# Nanobody Meets McbR: Reading an Interface Swap by Swap

The target is the bacterial HTH-type transcriptional regulator McbR: MTARQDIAEQERTAQDGADRSPDDGATLAGPLRPNARDKISLALREALITGAIQPGRPMTLRGLAEELGTSPMPVREAIRGLAAEKALEISSSGRITVPRMTPEKFSEILKARSLLEPEVAVLALPHLTRNDVRRLQSIDDRIDASLGNGDVAGYMRLNHAFHFAIYDAARSDVLEPLIKSLWLQFGPFMRMVYGRVGTAALVDHHKLAVDAIARNDANGLHMAIRLDIAEGMRLIGESIGADEQGPLPDAV

The starting nanobody, numbered sequentially along its chain: QVQLQESGGGLVQAGGSLRLSCAASGSTSSIRLMGWYRQAPGKEREFVAAILRSGMAFYADSVKGRFTISRDNAKNTVYLQMNSLKPEDTAVYYCAVLTREGGVTMYWGQGTQVTVSS

Here is the predicted structure of the unmutated complex.
């Protein structure tokens, strides 16, 4: 699925939902309707997280605006925000690309994820309910199905949903945005690598995480998330030649 | 298809030491993670320590600095050296291994009792 298709689907859905209840709050519709920049920003973030935007394929401001059925200004504003988060780059000629993933940047992203995400998961733990455990189990069942079907795009979407179903429960105004920014930066590379190696090579530790949550086991949850990150990032690191960087926890 | 045999539990005074071992047999080539969980009376089973084949180790906060996990890859055996034991460490200790045989599978031992007297 290309970023173009993902963006169009998200815009159509958001616009349909925004216009369906004009009579119950028409005087307040302005604050309840997302502006074009916000819709475009959400679509682009989803495309980065799922890897629909691929490394090494430049885009243009005009091309994106045309795909989204909008003028270039809201697209430019959305891209500027993503560039500030290091998720995209804009050249002086207006070309838009995914920034290069150097071995040094990869090591820093891995370290940041390993420090932040297990801690946020533990902060979330007291707020996760039995309904949340059932939801997480359901997401993981769909992940298992995507792995069995070779559906890399579905895996990317569902894996993100699994992790953030946990992290969102922490309600951290500082840590969660930092983590979201990291996912924007590595998502395109995760998709690229997983597409090349196939789903048979993928290992996740979501069942360990769900078990730890169900037992209220904070240390088990911390270990499960840290292990999941280390294993997933190892495949990316091998692809970009980061073995000498030494941040990967295990070769098994 | 993995069988686990724990040993080394027992009764010890507070401040004392014990060493647990767990030998894995059967389909051991797919073992990725070996470790220990414990269950005190009336409580849920909780994580204690785990170690990857590479030697990378994970510890629960309550045991850091007192417990050391190690493994012998040739013998498919994991060890837990437990020093400075406290009455709060009293529990049944379960060996656990994670394999990638037919998916991701966790195997459990039958458990060994550790009792720390005050």
């Amino acid at each position: 699925m290309t970023a173009r298709q993902d963006i169009a689907e998200q815009e159509r859905t958001a616009q349909d939902g925004a216009d369906r209840s004009p009579d119950d709050g028409a005087t307040l519709a302005g604050p309840l309707r997302p502006n074009a920049r916000d819709k475009i920003s959400l679509a682009l973030r989803e495309a980065l997280i799922t890897g629909a935007i691929q490394p090494g394929r430049p885009m243009t401001l005009r091309g994106l605006a045309e795909e989204l059925g909008t003028s270039p200004m809201p697209v430019r504003e959305a891209i500027r925000g993503l560039a500030a988060e290091k998720a995209l780059e804009i050249s002086s000629s207006g070309r838009i690309t995914v920034p290069r993933m150097t071995p040094e940047k990869f090591s820093e992203i891995l370290k940041a994820r390993s420090l932040l995400e297990p801690e946020v998961a533990v902060l979330a733990l007291p707020h996760l309910t039995r309904n949340d455990v059932r939801r997480l189990q359901s997401i993981d069942d769909r992940i298992d199905a995507s792995l069995g079907n070779g559906d890399v795009a579905g895996y990317m979407r569902l894996n993100h949903a699994f992790h953030f179903a946990i992290y969102d429960a922490a309600r951290s105004d500082v840590l969660e945005p930092l983590i979201k920014s990291l996912w924007l930066q590595f998502g395109p590379f995760m998709r690229m690598v997983y597409g090349r190696v196939g789903t048979a090579a993928l290992v996740d530790h979501h069942k360990l995480a769900v078990d730890a949550i169900a037992r209220n086991d904070a240390n088990g949850l911390h270990m499960a998330i840290r292990l999941d990150i280390a294993e997933g990032m190892r495949l990316i690191g091998e692809s970009i030649g980061a073995d000498e960087q030494g941040p990967l926890p295990d070769a098994v | 298809q993995v069988q686990l045999q724990e040993s080394g539990g027992g009764l010890v005074q507070a401040g004392g030491s014990l060493r647990l071992s767990c030998a894995a047999s059967g389909s051991t080539s797919s073992i990725r993670l070996m470790g220990w969980y414990r269950q005190a009376p009336g409580k849920e089973r909780e994580f204690v320590a785990a170690i990857l084949r590479s030697g990378m180790a994970f510890y629960a906060d309550s045991v850091k600095g007192r417990f050391t996990i190690s493994r012998d890859n040739a013998k498919n055996t994991v060890y837990l050296q437990m020093n400075s034991l406290k009455p709060e460490d009293t529990a049944v200790y379960y060996c656990a291994v994670l394999t990638r045989e037919g998916g991701v599978t966790m195997y459990w031992g039958q458990g060994t009792q550790v009792t720390v007297s005050s």

Every structure and every effect on binding described here was computed by a structure prediction model; none was measured in a laboratory.

## CDR1, CDR2 and the far end of CDR3

Q: Does Arg32Tyr together with Leu52Met strengthen the binding of the nanobody to the target?

A: Yes, the variant is predicted to bind better than the starting design, and both swaps carry forward into the template. In CDR1, Arg32 formed a salt bridge with the target's Glu231 and lay against Val252; Tyr32 instead hydrogen-bonds to His205. In CDR2, Met52 keeps Leu52's contact with Leu227 and adds one with Glu231. The binder's own Arg100, in CDR3, now pairs with Glu231, though it also sits near the like-charged Arg234. A plausible reading is that little is lost at Glu231, because a second arginine takes over its charge, while His205 gains a polar partner.

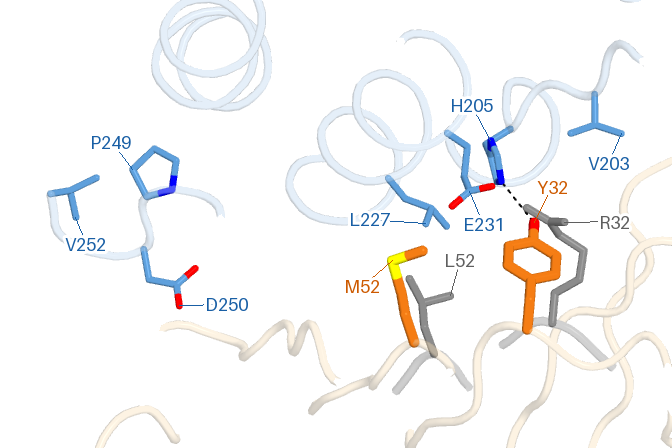
Arg32Tyr and Leu52Met, with the old side chains in gray, the new ones in orange and target residues, including His205, Leu227 and Glu231, in blue. The close-ups each come from a single predicted structure, whose polar contacts are dashed; a bond that most other predictions lack is treated as absent in the text.

Q: Say whether Leu33Thr plus Met106Leu hurts or helps the nanobody's binding to the target.

A: It helps, according to the model, and both swaps join the template. Leu33, in CDR1, had only slight contact with the target's Met223 and Leu227; Thr33 hydrogen-bonds to His205 and rests against it. At the end of CDR3, Met106 touched Leu208, and Leu106 touches both Lys207 and Leu208. The whole binder also settles differently: Arg45 gains a salt bridge with Asp211 and Tyr32 now leans on Val203, while Tyr32's bond to His205 and Arg100's salt bridge with Glu231 disappear. Threonine's polarity probably suits His205, but the shared shift means neither swap can claim the gain.

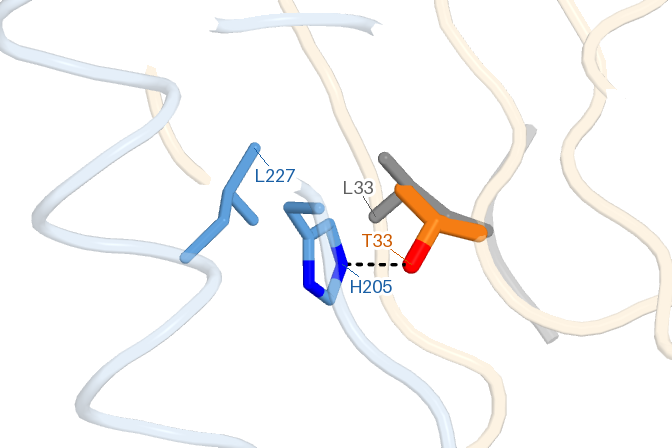
Leu33Thr, with the old binder laid onto the new pose, near the target's His205 and Leu227.

Q: We are trying to decide which designs to keep, so should the Thr33Leu and Ala57Thr variant bind the target worse than the template?

A: Yes, worse is the prediction, so the template stays unchanged. Leu33 gives up the hydrogen bond to His205 and turns to the target's Leu208 and Leu227. Position 57, in CDR2, has no steady contact with the target as either alanine or threonine. Elsewhere, Tyr32 gains a hydrogen bond to the backbone of Asp204, and Met52 loses Ala230. The likeliest cause is the lost polar partner for His205, which the greasy contacts do not seem to repay, although the two swaps were not tested apart.

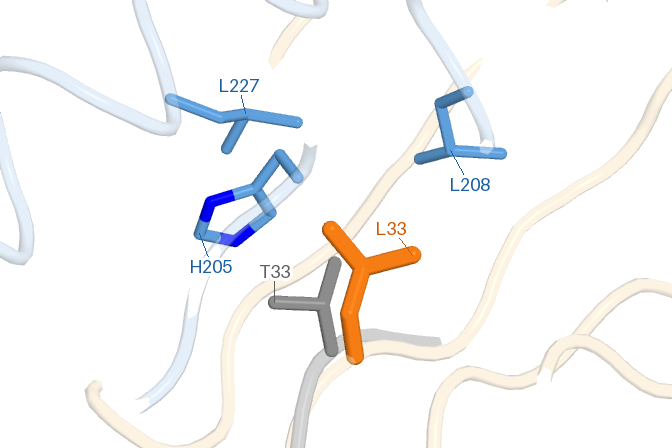
Thr33Leu beside the target's His205, Leu208 and Leu227.

Q: Does the pair Tyr32Arg and Met52Ser raise, lower or preserve binding to the target?

A: Predicted binding is preserved, at about the template's level, and neither swap is kept. Arg32 still lies along the target's Val203, as Tyr32 did. Ser52 is far shorter than methionine and leaves only faint contact with Leu227 and Glu231, losing Ala230. In partial exchange, the binder's Ala50 reaches Met223, Met56 reaches Ala230, and the backbone of Asp61 hydrogen-bonds to Asn219; Tyr37 lets go of Leu208. These new contacts may offset what the small serine gives up.

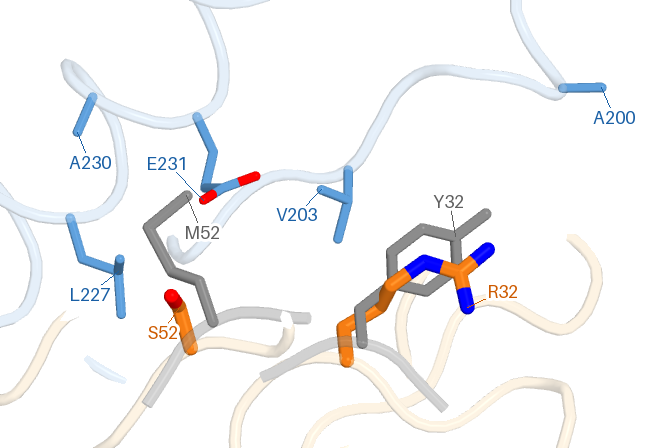
Tyr32Arg and Met52Ser, with the target's Val203, Leu227, Ala230 and Glu231.

## The middle of CDR3

Q: Does combining Gly102Gln with Val104Asp strengthen the nanobody's hold on the target?

A: No, predicted binding gets much weaker, and the template stands. Gly102 sits close to the target's Asp144, Leu147 and Gly148 with little real contact; Gln102 finds no steady contact at all. Val104 works through its backbone, which hydrogen-bonds to Asp144 and Lys207. Asp104 keeps only the Lys207 bond and places its negative charge near Asp204, also negative. Repulsion between those like charges probably contributes, but the glutamine may do harm too.

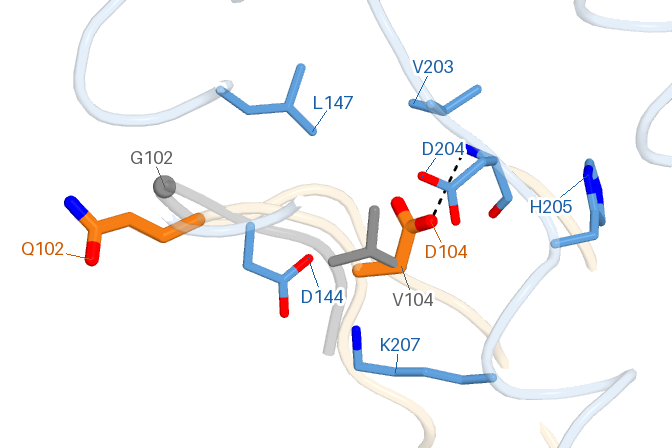
Gly102Gln and Val104Asp, with the target's Asp144, Leu147, Asp204 and Lys207.

Q: Say whether Tyr32Lys with Val104Met hurts or helps binding to the target.

A: Neither: the variant is predicted to bind about as well as the template, which is retained. Lys32 rests on the target's Val203, just as Tyr32 does. Met104 preserves both backbone hydrogen bonds, to Asp144 and Lys207, and its longer side chain also touches Val203. Meanwhile Tyr37 loses Leu208 and Arg100 loses Val203. The uncharged methionine seems to be accommodated here, with small gains and losses roughly cancelling.

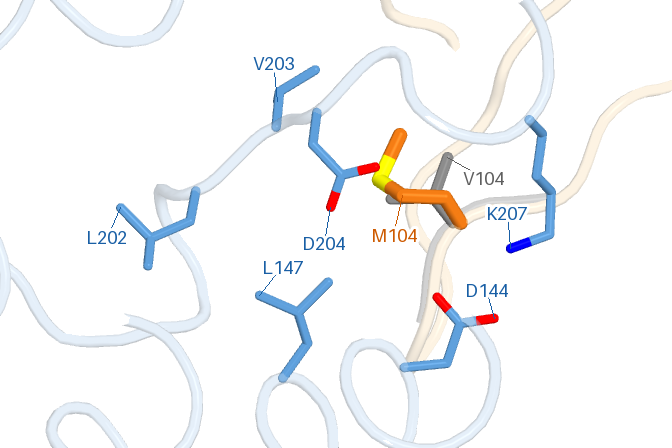
Val104Met near the target's Asp144, Val203, Asp204 and Lys207.

## CDR2 against the target's helix, with CDR3 alongside

Q: In choosing which designs to keep, should we expect the Phe58Tyr and Gly102Ser variant to bind the target worse than the template?

A: No, it should bind better, by the model's estimate, and both swaps enter the template. Phe58, in CDR2, lay against the target's Met223, Arg226 and Leu227. Tyr58 keeps Met223 and Arg226, gives up Leu227, and adds a hydrogen bond and close contact with His222. In CDR3, Ser102 forms a backbone-to-backbone hydrogen bond with Gly148. Nearby, Ala50 gains Met223 and Met56 gains Arg226 and Leu227, while Tyr37 loses Leu208. The added hydrogen bonds are a reasonable explanation, but the pair leaves open which swap matters more.

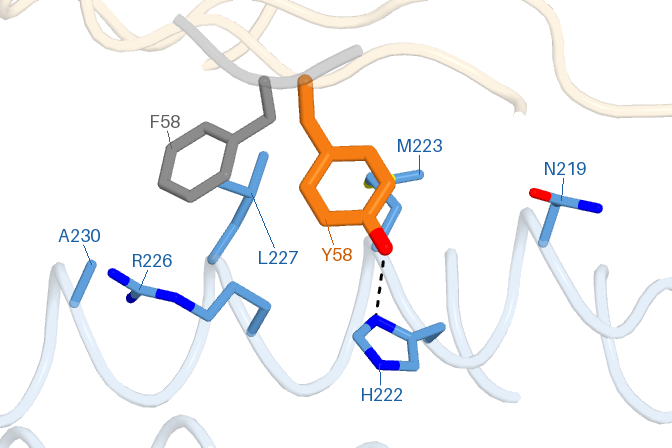
Phe58Tyr with the target's His222, Met223, Arg226 and Leu227.

Q: Does Met56Val alongside Tyr58Ile raise, lower or preserve binding to the target?

A: It preserves it, by prediction, and the template does not change. Met56 touched the target's Arg226, Leu227 and Ala230; the shorter Val56 keeps only a trace of contact with Leu227. Ile58 loses the hydrogen bond to His222 but covers Met223, Arg226 and Leu227. That extra greasy contact with Leu227 may compensate in part, yet the contacts alone would suggest a loss, and they do not fully explain the even result.

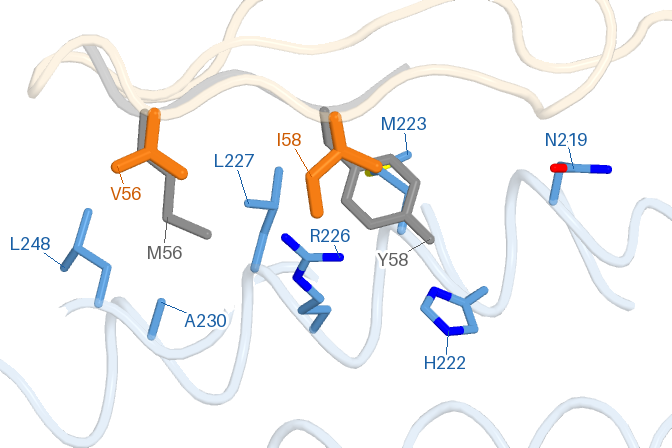
Met56Val and Tyr58Ile, with the target's His222, Met223, Arg226 and Leu227.

Q: Does Tyr58Phe plus Val104Thr strengthen the binding of the nanobody to the target?

A: No, binding is expected to get weaker, so both swaps are dropped. Phe58 lacks the hydroxyl of tyrosine and loses the hydrogen bond to the target's His222, though it regains Leu227. Thr104 keeps both backbone hydrogen bonds, to Asp144 and Lys207. Ala50 loses Met223, and Met56 loses Arg226 and Leu227; Thr33 and Tyr37 pick up Leu227 and Leu208. The thinner CDR2 contact may be to blame, but a contribution from threonine at 104 cannot be excluded.

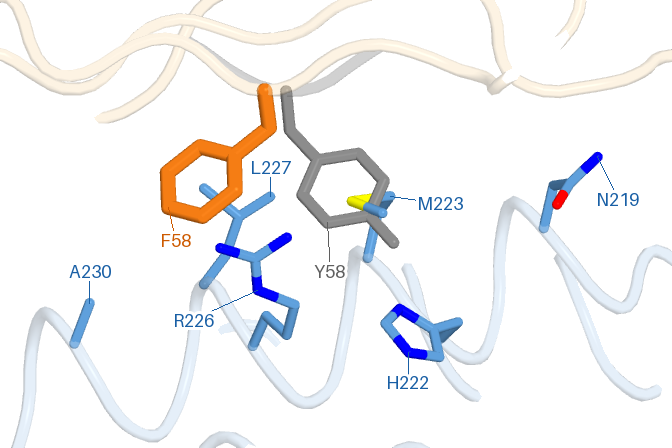
Tyr58Phe beside the target's His222, Met223, Arg226 and Leu227.

Q: Say whether Met52Ser and Tyr58Phe together hurt or help binding to the target.

A: Neither, on the model's reckoning; the variant matches the template, which stays in place. Ser52 again has only faint contact with the target's Leu227 and Glu231, and loses Ala230. Phe58 again trades the hydrogen bond to His222 for contact with Leu227, and Met56 loses Arg226 and Leu227. The contacts do not explain why so little changes. The result does caution against blaming the previous variant's loss on Phe58 alone.

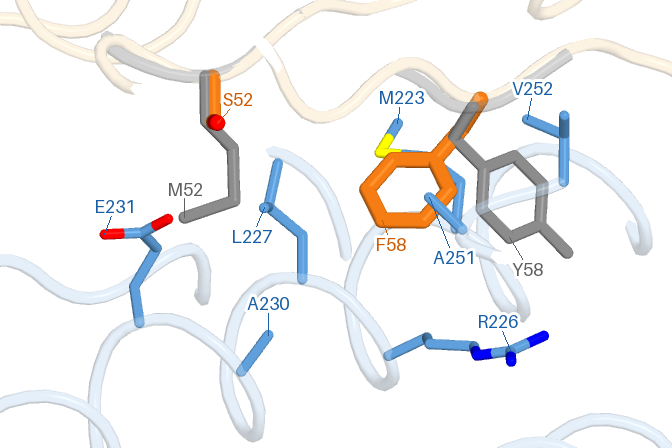
Met52Ser and Tyr58Phe, with the target's Met223, Leu227, Ala230 and Glu231.

## CDR1 at His205 and Val203

Q: For deciding what to keep, should the Tyr32Trp and Thr33Tyr variant bind the target worse than the template?

A: Yes, much worse, the model predicts, and the template is untouched. Trp32 has no steady contact with the target, whereas Tyr32 rested on Val203. Tyr33 loses the hydrogen bond to His205 and lies against Met223 and Leu227 instead. The binder shifts as a whole, and Ala50, Met52 and Met56 each lose a contact in CDR2. Two bulky aromatic side chains side by side are probably too large for this spot, though which one causes the shift is unresolved.

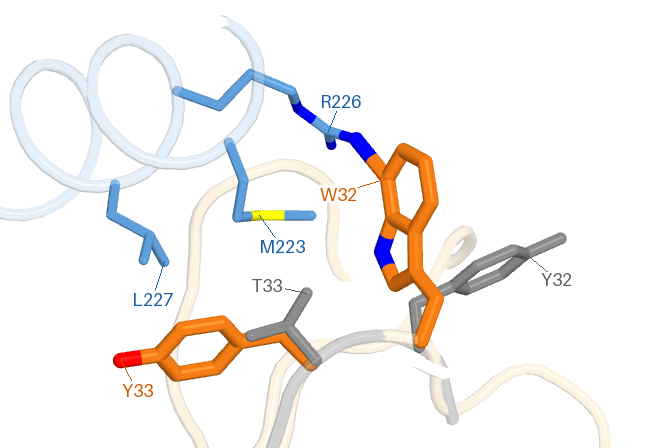
Tyr32Trp and Thr33Tyr, with the old binder laid onto the new pose, near the target's Met223, Arg226 and Leu227.

## CDR3 from Leu98 to Leu106

Q: Does Leu98Asn with Arg100Asn raise, lower or preserve binding to the target?

A: It lowers it, in the prediction, and neither swap is adopted. Leu98 lies against the target's His205 and Leu208; Asn98 keeps Leu208 and hydrogen-bonds to the backbone of Asp204. Arg100 touches Leu147 and its side chain hydrogen-bonds to the backbone of Thr199 and Leu202; Asn100 holds only Leu202. Ser102 also loses its bond with Gly148. Asparagine is likely too short to do arginine's work, but the change at 98 may share the blame.

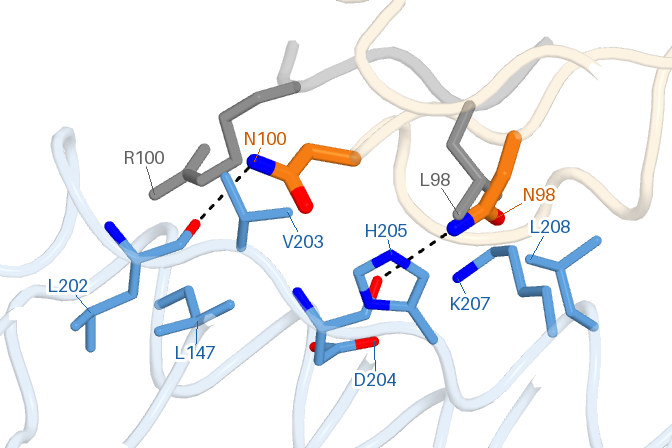
Leu98Asn and Arg100Asn, with the target's Leu147, Leu202, Asp204, His205 and Leu208.

Q: Does joining Arg100Trp to Leu106Glu strengthen the nanobody's binding to the target?

A: No, it is predicted to be far weaker, and the template remains. Arg100 supplies the contacts just described, and Leu106 lies against the target's Lys207 and Leu208. For this variant the model settles on no trustworthy placement, so there are no new contacts to interpret. One likely factor is that tryptophan lacks arginine's charge and much of its hydrogen-bonding capacity; a charged glutamate facing Leu208 may matter as well.

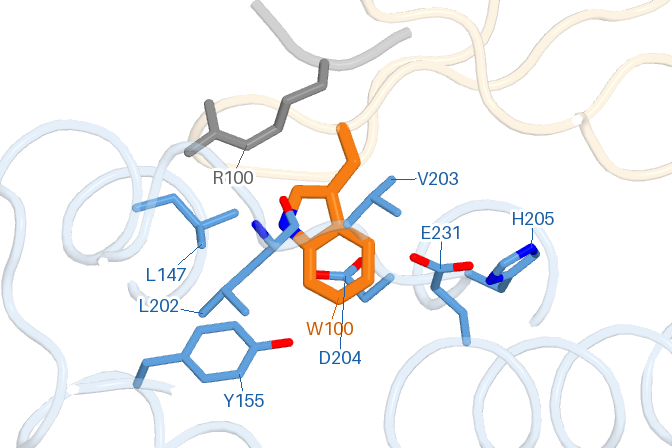
Arg100Trp, with the variant laid onto the earlier design's pose, near the target's Leu147, Leu202 and Val203.

Q: Say whether Leu98Ser combined with Ser102His hurts or helps binding to the target.

A: It hurts, and severely, in the model's view; both swaps are discarded. Ser98 is small and polar, and keeps only a faint touch on the target's Leu208, with His205 lost. His102 has no steady contact and loses the backbone bond to Gly148. Val104's backbone also lets go of Asp144, and Met52 and Met56 each lose a contact. Losing leucine's greasy bulk probably matters, but histidine's larger ring at 102 is an equally open suspect.

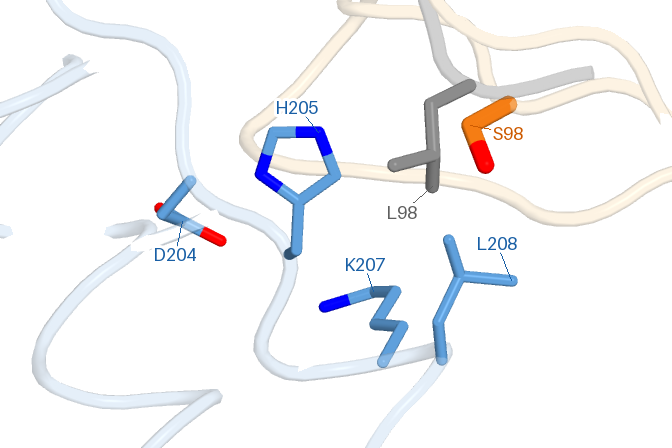
Leu98Ser beside the target's Asp204, His205, Lys207 and Leu208.

Q: To settle which designs to keep, should the Gly103Trp and Val104Tyr variant bind the target worse than the template?

A: Yes, far worse by prediction, so the template is kept. Gly103 barely met the target's Asp144 and Leu147; Trp103 lies against Asp144. Tyr104 touches Leu147, Val203 and Lys207, and its side chain hydrogen-bonds to the backbone of Leu202 and Val203, but both of Val104's backbone bonds vanish. Farther off, Thr33 loses contact with His205, and the salt bridges from Glu44 to Arg215 and Arg45 to Asp211 break. Two large side chains probably push this tight stretch out of place, at a cost the new contacts do not cover.

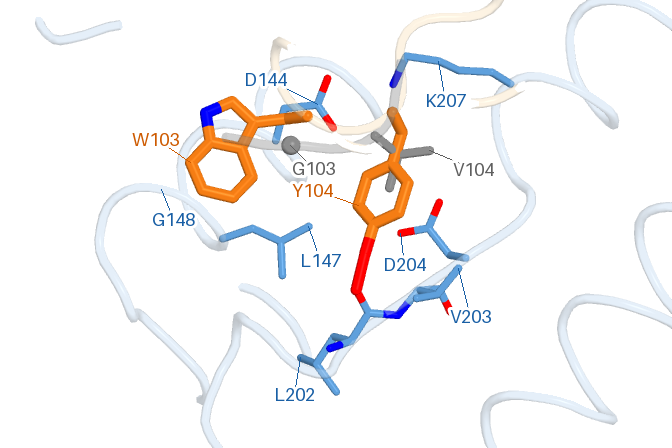
Gly103Trp and Val104Tyr, with the target's Asp144, Leu147, Val203 and Lys207.

## The whole interface

The best design overall is the template with Arg32Tyr, Leu33Thr, Leu52Met, Phe58Tyr, Gly102Ser and Met106Leu. It is predicted to bind far better than the starting nanobody, with a confidently modelled interface: QVQLQESGGGLVQAGGSLRLSCAASGSTSSIYTMGWYRQAPGKEREFVAAIMRSGMAYYADSVKGRFTISRDNAKNTVYLQMNSLKPEDTAVYYCAVLTRESGVTLYWGQGTQVTVSS

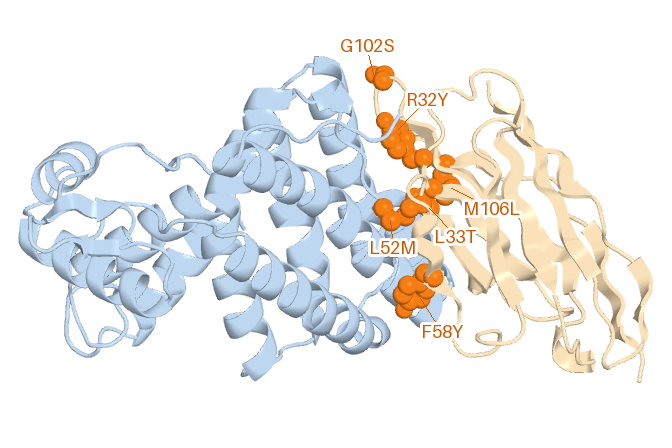
The whole final complex, with the target in pale blue, the binder in pale orange and the side chains that differ from the start as orange spheres.

## What this target wants from a binder

The predictions favor CDR3 as the most demanding region. Position 98 does best with a greasy leucine against His205 and Leu208, and position 100 with a long arginine reaching the backbone of Thr199 and Leu202. Positions 102 and 103 favor small residues: serine at 102, glycine at 103. At 104, an uncharged side chain of modest width, valine or methionine, goes with intact backbone bonds to Asp144 and Lys207; aspartate and tyrosine are best avoided, and threonine is doubtful. Leucine suits 106, beside Lys207 and Leu208.

In CDR1, threonine at 33 appears to suit His205 better than leucine or tyrosine. Position 32 is tolerant: tyrosine, arginine and lysine all rest on Val203, while tryptophan is a risk.

CDR2 is more forgiving. Methionine at 52 and 56 and tyrosine at 58 give the fuller contacts with the helix around Met223 and Leu227, yet several replacements are predicted to cost little. The framework salt bridges from Glu44 to Arg215 and Arg45 to Asp211 look worth preserving, though no swap tested those residues directly.

Every variant carried two swaps, so each of these preferences is a lead to test singly, not a settled rule.